Mutating a minibinder against a Mycobacteriaceae histidine kinase

The target was a histidine kinase from Mycobacteriaceae, possibly a single domain of it: MDTLRRLPALRVLEQLPVPVVAVTEEGTVLYSNEAMAEMLGLTRERLQAMNFRDVFETPLQSKSAVAGLQRHANTLVELSHADGPVIRAVMSRSALQRADDDIALVTFHDLTEQLWAQG

The starting design was a 93-residue minibinder: HRSRRREWRRELEEQEELILRILELFEEAADLQEPPPSDEALQAIIDKIIDAIRDFYRRQGYDVDSEEYRRLERSLRPIARSALEEYIELRRQ

Structure prediction before any mutation:
């Protein structure tokens, strides 16, 4: 089972307004926070039941979902909102970059919504 | 516009730095030689986690002096402590 789901630091990340997701090589959503689910119009439970490849407007086709995400690192991506709209966001590199990491931990910056009101 | 690309890059780098910093601080806690660690040692790490989060929010333009932020910070402290204690226990196994 996923070492990352047992990493207690995720409980701190859960409270942040930054969309965060952890994805396995197979595309399984191992972890997501509320900000990530809200951005996509899903519950966390629903999002964690999905293959993350399918969250992209043009689904990722790579054999490794981690490699597919890394090819999009630091780029603008288009994600599907559950109600139909396209979400335009910039996706980070994976924060987990050790040679034996088979999990991608990435964040998103939503260009069409702000999670906290400010001028 | 190309100026917005630079802004995005900085934003993502700050997000990545925050996550990596929190992960590093959890490893620091697990490397403490005193099982269980003293309250002072644990509190010092909690303070560093809270400081990293506050700096991140400040850089994002949030009002870290607001009642809303102060409530968030107060709720984060026990969560961070509980999470650190759990991580330390898992490392002892």
């Amino acid at each position: 089972m996923d070492t990352l789901r047992r990493l207690p630091a995720l409980r701190v990340l859960e409270q942040l307004p930054v969309p965060v997701v952890a994805v396995t090589e197979e595309g399984t959503v191992l972890y997501s926070n509320e900000a990530m689910a809200e951005m996509l119009g899903l519950t966390r439970e629903r999002l964690q039941a999905m293959n993350f490849r399918d969250v992209f407007e043009t689904p990722l086709q790579s054999k490794s979902a981690v490699a597919g995400l890394q090819r999009h690192a630091n780029t603008l991506v288009e994600l599907s909102h559950a109600d139909g709209p396209v979400i335009r966001a910039v996706m980070s590199r994976s924060a987990l970059q050790r040679a034996d990491d088979d999990i991608a931990l990435v964040t998103f910056h939503d260009l069409t919504e702000q999670l906290w009101a400010q001028g | 516009h190309r100026s917005r690309r630079r802004e995005w890059r900085r934003e993502l780098e700050e997000q990545e730095e925050l996550i990596l910093r929190i992960l590093e601080l959890f490893e620091e806690a697990a490397d403490l030689q005193e099982p269980p660690p003293s309250d002072e040692a644990l509190q010092a790490i909690i303070d560093k986690i809270i400081d990293a989060i506050r700096d991140f929010y400040r850089r994002q333009g949030y009002d870290v002096d607001s009642e809303e932020y102060r409530r968030l910070e107060r709720s984060l402290r026990p969560i961070a402590r509980s999470a650190l204690e759990e991580y330390i226990e898992l490392r002892r196994q």

All structures and changes in binding described here were predicted by computer, and none was measured in the lab.

1. Once A83→W was made in helix 3, the binder was predicted to grip the target far more loosely than the starting design did. The alanine had rested against target P8. Tryptophan lay against target R11 and V12 instead, and binder S82 lost its hydrogen bond to that arginine. The large ring probably crowded a closely fitting spot, and it was not kept.

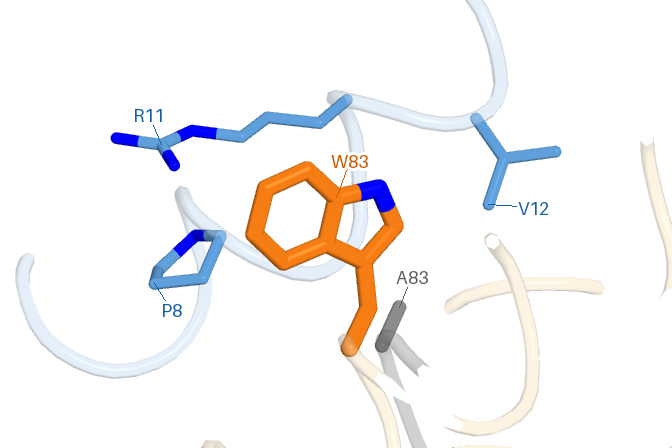
A83→W near target P8, R11 and V12, with the old side chain in gray, the new one in orange and target residues in blue. Each close-up shows one of several predicted models, with close polar atoms joined by dashes; a bond that most other predictions lack is treated as absent in the text.

2. With E86→Y, also in helix 3, predicted binding weakened. Both side chains touched target P8, but only glutamate formed a salt bridge with target R11. Losing that charge pair was the likely cost, although binder L90 also left P8. Glutamate stayed.

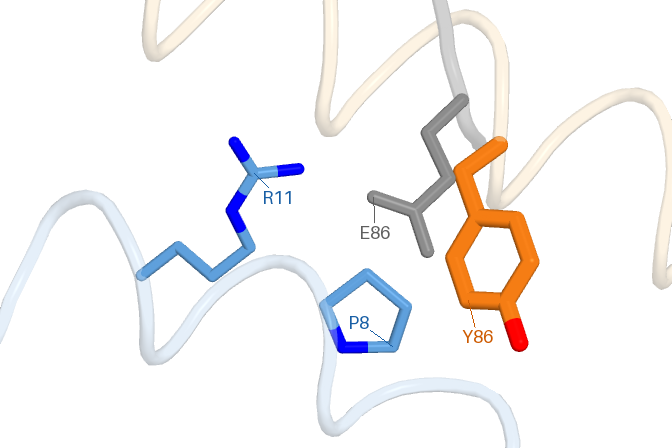
E86→Y beside target P8 and R11.

3. Modelled binding, given Y87→L in helix 3, stayed level. Tyrosine had met target L7 and P8, while leucine reached only P8. The aromatic ring seemed dispensable, but leucine offered no gain and was not adopted.

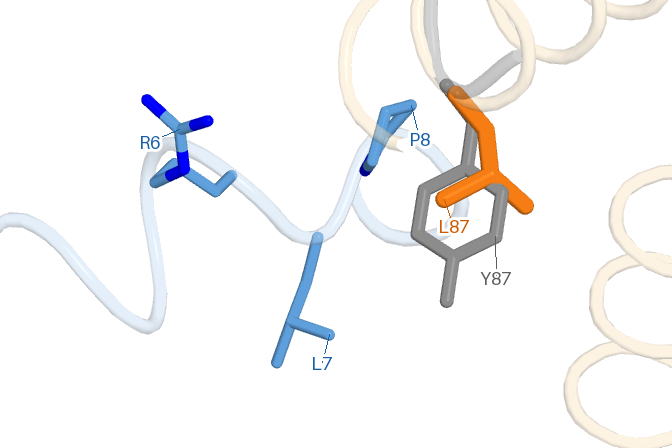
Y87→L with target R6, L7 and P8.

4. The L20→A mutant, altered in helix 1, was predicted to bind about as tightly as the parent sequence, the best design so far. Leucine had leaned on target A95, whereas alanine found no lasting partner, suggesting that this hydrophobic contact contributed little. The parent sequence was retained.

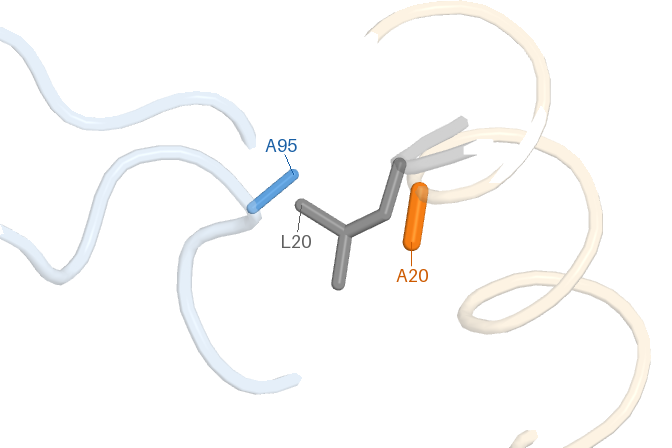
L20→A opposite target A95.

5. Within helix 1, the combination of E11→T, L20→E and F26→I did not appreciably alter predicted affinity. Threonine kept the contact with target H109, and glutamate only grazed target A95 and Q97. Isoleucine held target A9 but gave up P8 and V12, while binder E27 gained target R6. Losses and gains may have cancelled, and none of these mutations was kept.

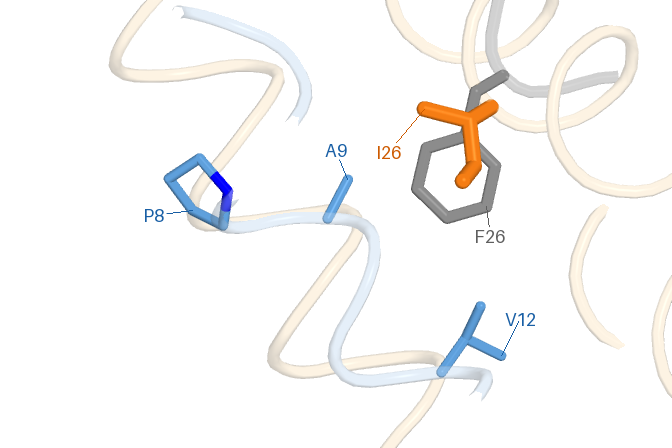
F26→I with target P8, A9 and V12.

6. Once W8→R was made in helix 1, the binder was expected to hold the target more loosely than the parent sequence did. Tryptophan had covered target V90 and L111, and arginine kept only L111. A charged group was plausibly a poor match for this nonpolar patch, and the mutation was dropped.

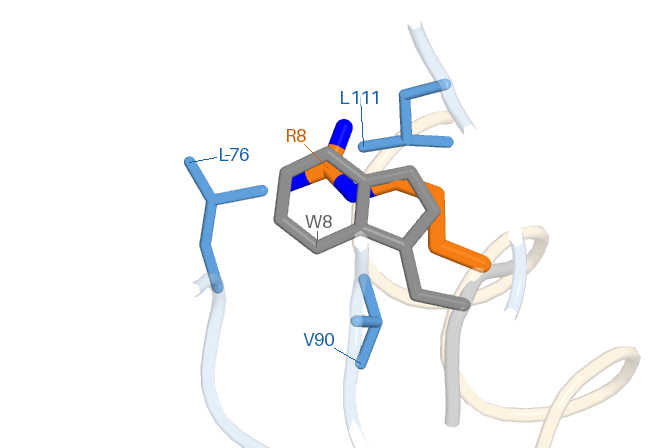
W8→R near target L76, V90 and L111.

7. With Y57→F in helix 2 and A83→M and Y87→V in helix 3, predicted binding weakened sharply. The original residues had touched target P17, P8 and L7, but the mutant could not be placed reliably, so its contacts explained nothing. Bulk at position 83 was again a suspect, though its effect was not isolated. All three were discarded.

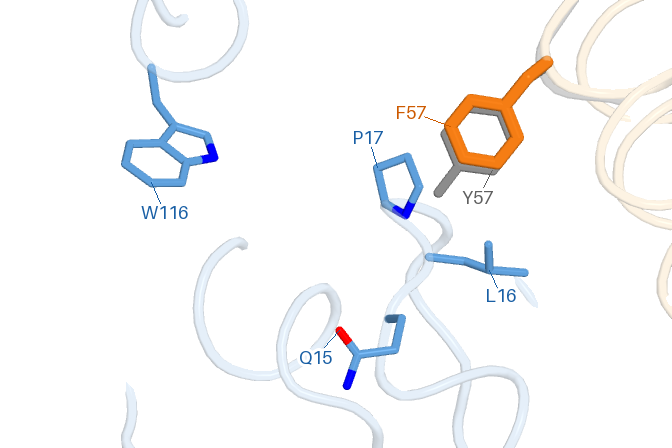
Y57→F with target Q15, L16, P17 and W116.

8. Computed binding, given I19→L in helix 1, was essentially unchanged. Leucine preserved the contact with target L13 and added target A95 and L105. Either isomer apparently suited this hydrophobic surface, and touching more residues brought no advantage. Isoleucine remained.

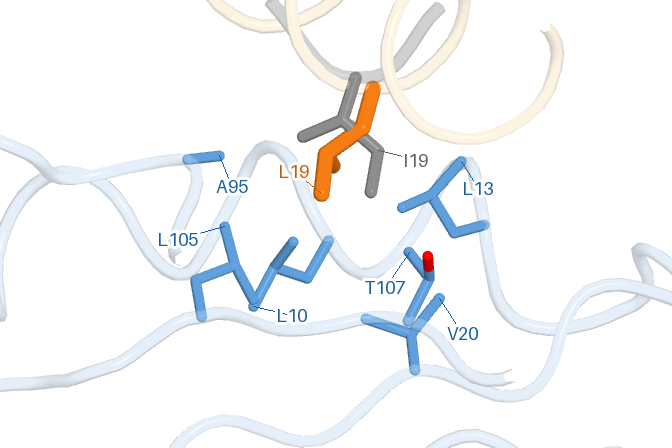
I19→L among target L13, A95, L105 and T107.

9. The E16→K mutant was predicted to bind less tightly than the parent sequence. This helix 1 glutamate had formed a salt bridge with target R93, which lysine scarcely reached. Replacing an attractive pair with like charges probably explained the decline, and the mutation was rejected.

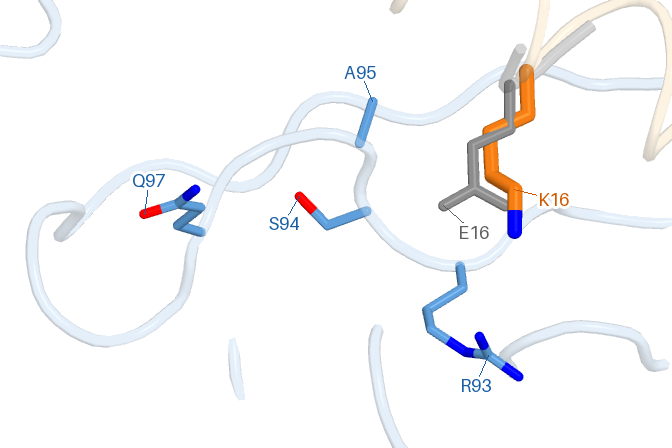
E16→K beside target R93, S94, A95 and Q97.

10. Within helix 2, K48→E left predicted affinity about where it was. Neither side chain made sustained contact with the target, which was presumably why this charge reversal mattered so little. The starting design was still the parent sequence.

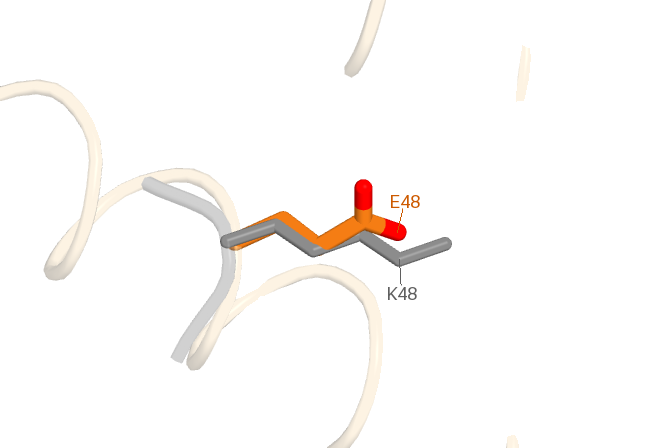
K48→E, with no target residue close enough to be drawn.

11. Once R4→L and E11→K were made in helix 1, along with S82→D in helix 3, the binder was predicted to grip more tightly than the parent sequence did. Position 4 still had no stable partner, lysine stayed against target H109, and aspartate lost serine's hydrogen bonds to target R11. Elsewhere, binder Q15 gained a hydrogen bond to the backbone of target F108, and binder L12 and I19 settled against target T107. Helix 1 may have sat better on that strand, but no single mutation could be credited. All three were carried forward.

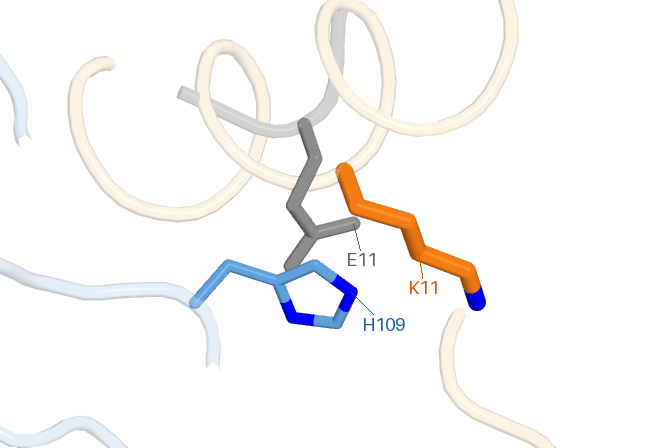
E11→K next to target H109.

12. With L12→M in helix 1 and L76→T and D82→E in helix 3, modelled binding weakened relative to the new parent sequence. Methionine kept target V90, M91 and S92 but traded T107 for H109. Threonine met target Q15, and binder E82 made a backbone hydrogen bond with target R11. These contacts did not readily explain the decline, and the mutant was set aside.

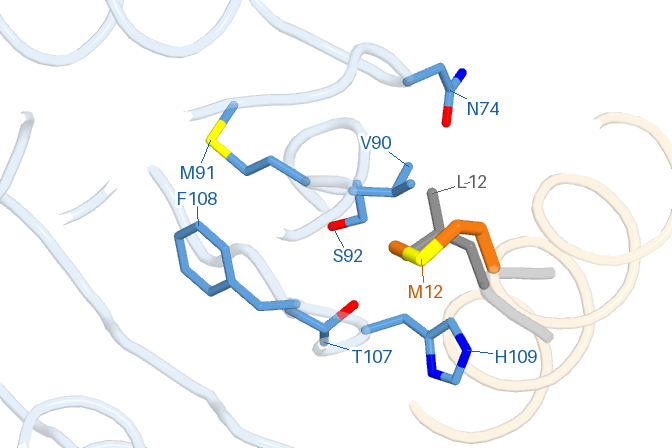
L12→M with target V90, M91, S92, T107 and H109.

13. Predicted binding, given Y57→V in helix 2, stayed level. Tyrosine had lain against target L16 and P17, and the shorter valine held neither. Either that packing mattered little, or a regained salt bridge between binder E16 and target R93 compensated. Tyrosine was retained.

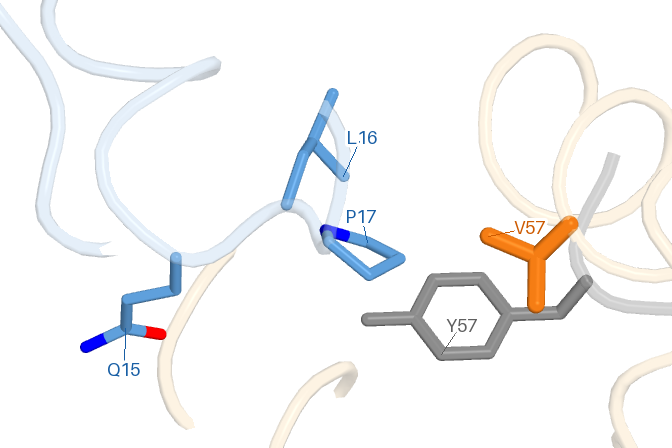
Y57→V near target Q15, L16 and P17.

14. The mutant carrying Q15→R, I22→Q and F26→Q, all in helix 1, was predicted to bind far less tightly than the parent sequence. Binder Q15 had hydrogen-bonded to target T107, H109 and the F108 backbone, while binder F26 had covered target P8, A9 and V12, with binder I22 brushing the same helix. No trustworthy arrangement emerged for the mutant, so disrupted hydrogen bonds and lost hydrophobic surface remained guesses. It was not kept.

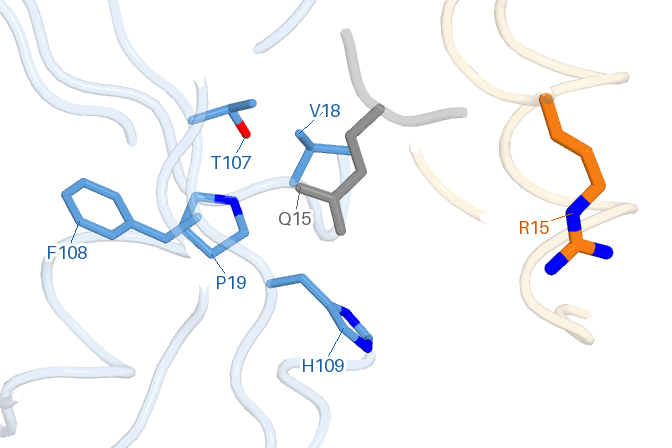
Q15→R, with the mutant laid onto the earlier design's pose, near target V18, T107, F108 and H109.

15. Within the binder, Q15→E alone decreased predicted affinity. Glutamate still touched target V18 and hydrogen-bonded to target T107, but the bonds to target H109 and the F108 backbone disappeared. Glutamate resembles glutamine in shape, but it lacks the amide's donor group and carries a charge, which may have been costly beside a valine. The parent sequence stood.

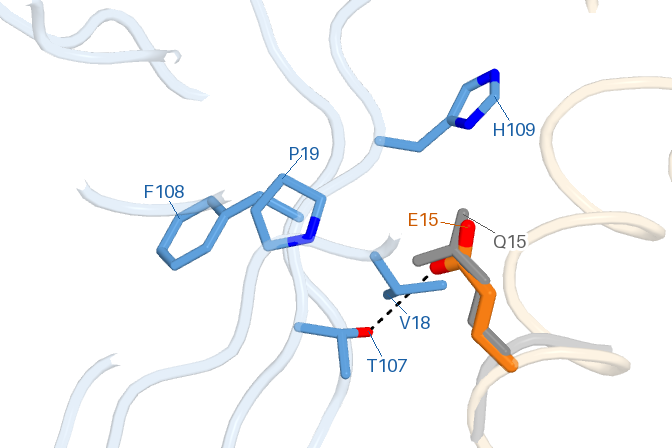
Q15→E with target V18, T107, F108 and H109.

16. Once L12→E, I22→L and L23→F were made in helix 1, the binder's modelled grip was far looser than that of the parent sequence. Glutamate hydrogen-bonded to the backbone of target S92 but lost target M91 and T107. Position 22 remained marginal, while phenylalanine spread over target L7, A9, L96 and L105. Burying a charge at 12 or crowding at 23 could have been responsible, and all three were dropped.

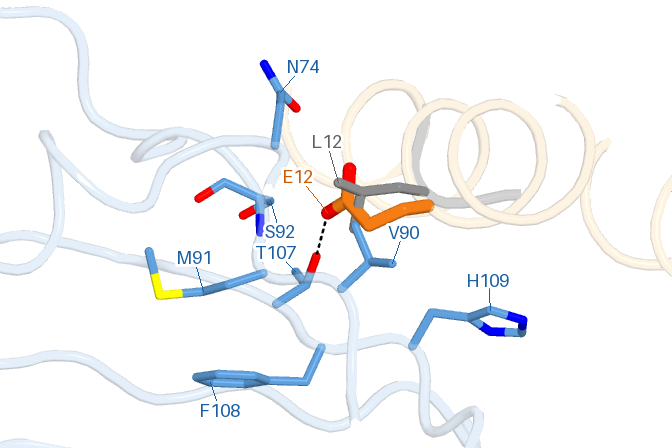
L12→E among target V90, M91, S92 and T107.

17. With W8→A in helix 1, predicted binding improved. Alanine still touched target V90 and L111, and binder L12 gained target H109. Taken with the earlier arginine mutant, this suggested that the patch suited a nonpolar residue, and that a small one let the helix fit more closely. The mutation joined the parent sequence.

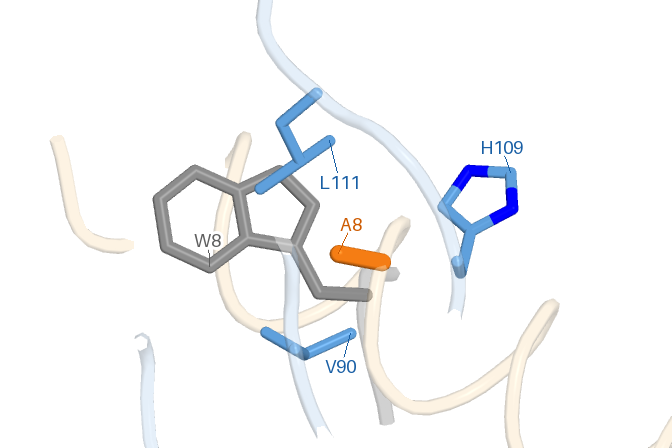
W8→A beside target V90, H109 and L111.

18. Computed binding, given Q15→N in helix 1, rose. Asparagine kept the contact with target V18 and the hydrogen bond to target T107, and also nestled against that threonine. Like glutamate, it gave up the bonds to target H109 and F108, so those appeared dispensable. A short, neutral amide probably fitted best, and it was carried forward.

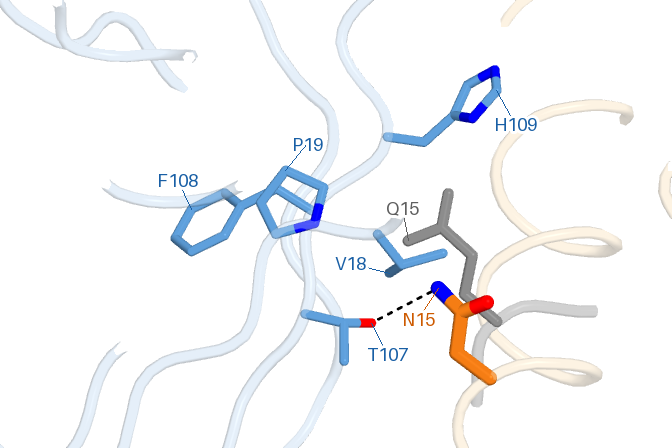
Q15→N with target V18, T107, F108 and H109.

19. The mutant combining N15→H and E16→Y in helix 1 with Y87→W in helix 3 was predicted to bind less tightly than the parent sequence. Histidine hydrogen-bonded to the backbone of target F108 instead of to T107. Tyrosine lay along target S92 to A95 but forfeited the R93 salt bridge, and tryptophan touched target P8 instead of R5 and R6. The lost charge pair may have contributed, though the effects could not be separated. None was adopted.

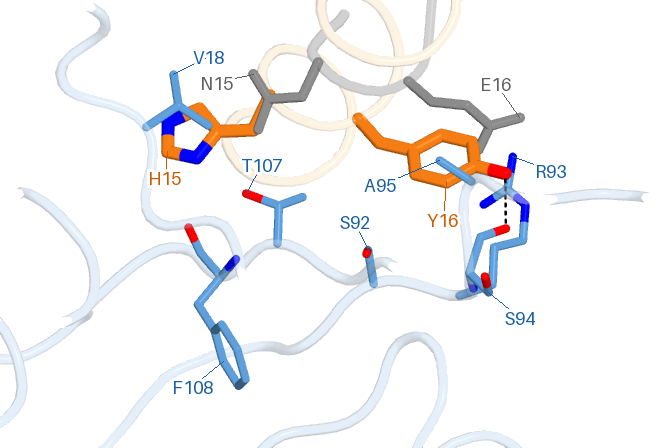
E16→Y and N15→H near target V18, S92, R93, S94, T107 and F108.

The best design came from mutant 18, carried R4→L, W8→A, E11→K, Q15→N and S82→D, and was predicted to bind far better than the starting design: HRSLRREARRKLEENEELILRILELFEEAADLQEPPPSDEALQAIIDKIIDAIRDFYRRQGYDVDSEEYRRLERSLRPIARDALEEYIELRRQ

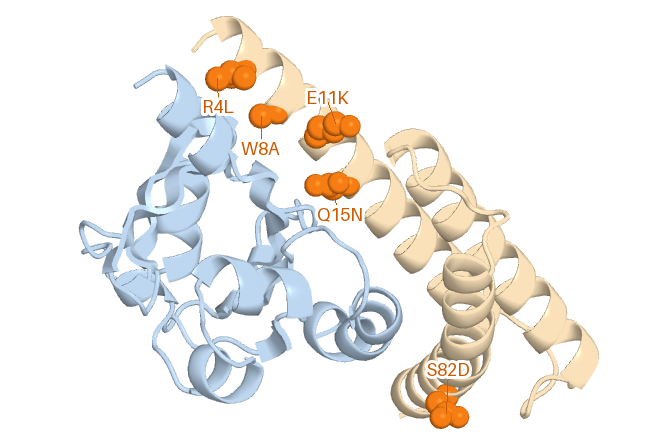
The whole final complex, with the target in pale blue, the binder in pale orange and the side chains that differ from the start as orange spheres.

In this confidently modelled complex, binder helix 1 ran across the target's strands, and the predictions favored compact side chains there. Alanine did best at binder position 8, facing target V90 and H109, and asparagine at 15, hydrogen-bonded to target T107. Between them, binder L12 lay against target V90 to S92, F108 and H109. Both mutants that replaced it fared worse, though each carried other mutations. Binder L4, K11 and D82 were favored only as a group.

The predictions also favored glutamates at binder positions 16 and 86, opposite target R93 and R11, and a small residue at 83 against target P8. Binder I19, I22, F26, I53 and F56 supplied hydrophobic cover from target A9 to V18, while binder positions 19, 20, 48, 57 and 87 tolerated the single substitutions tried. The changes to avoid were bulk at 83, arginine at 8, glutamate at 15 and loss of either acidic partner of the target's arginines. Close fit and matched chemistry appeared to matter more than added contacts.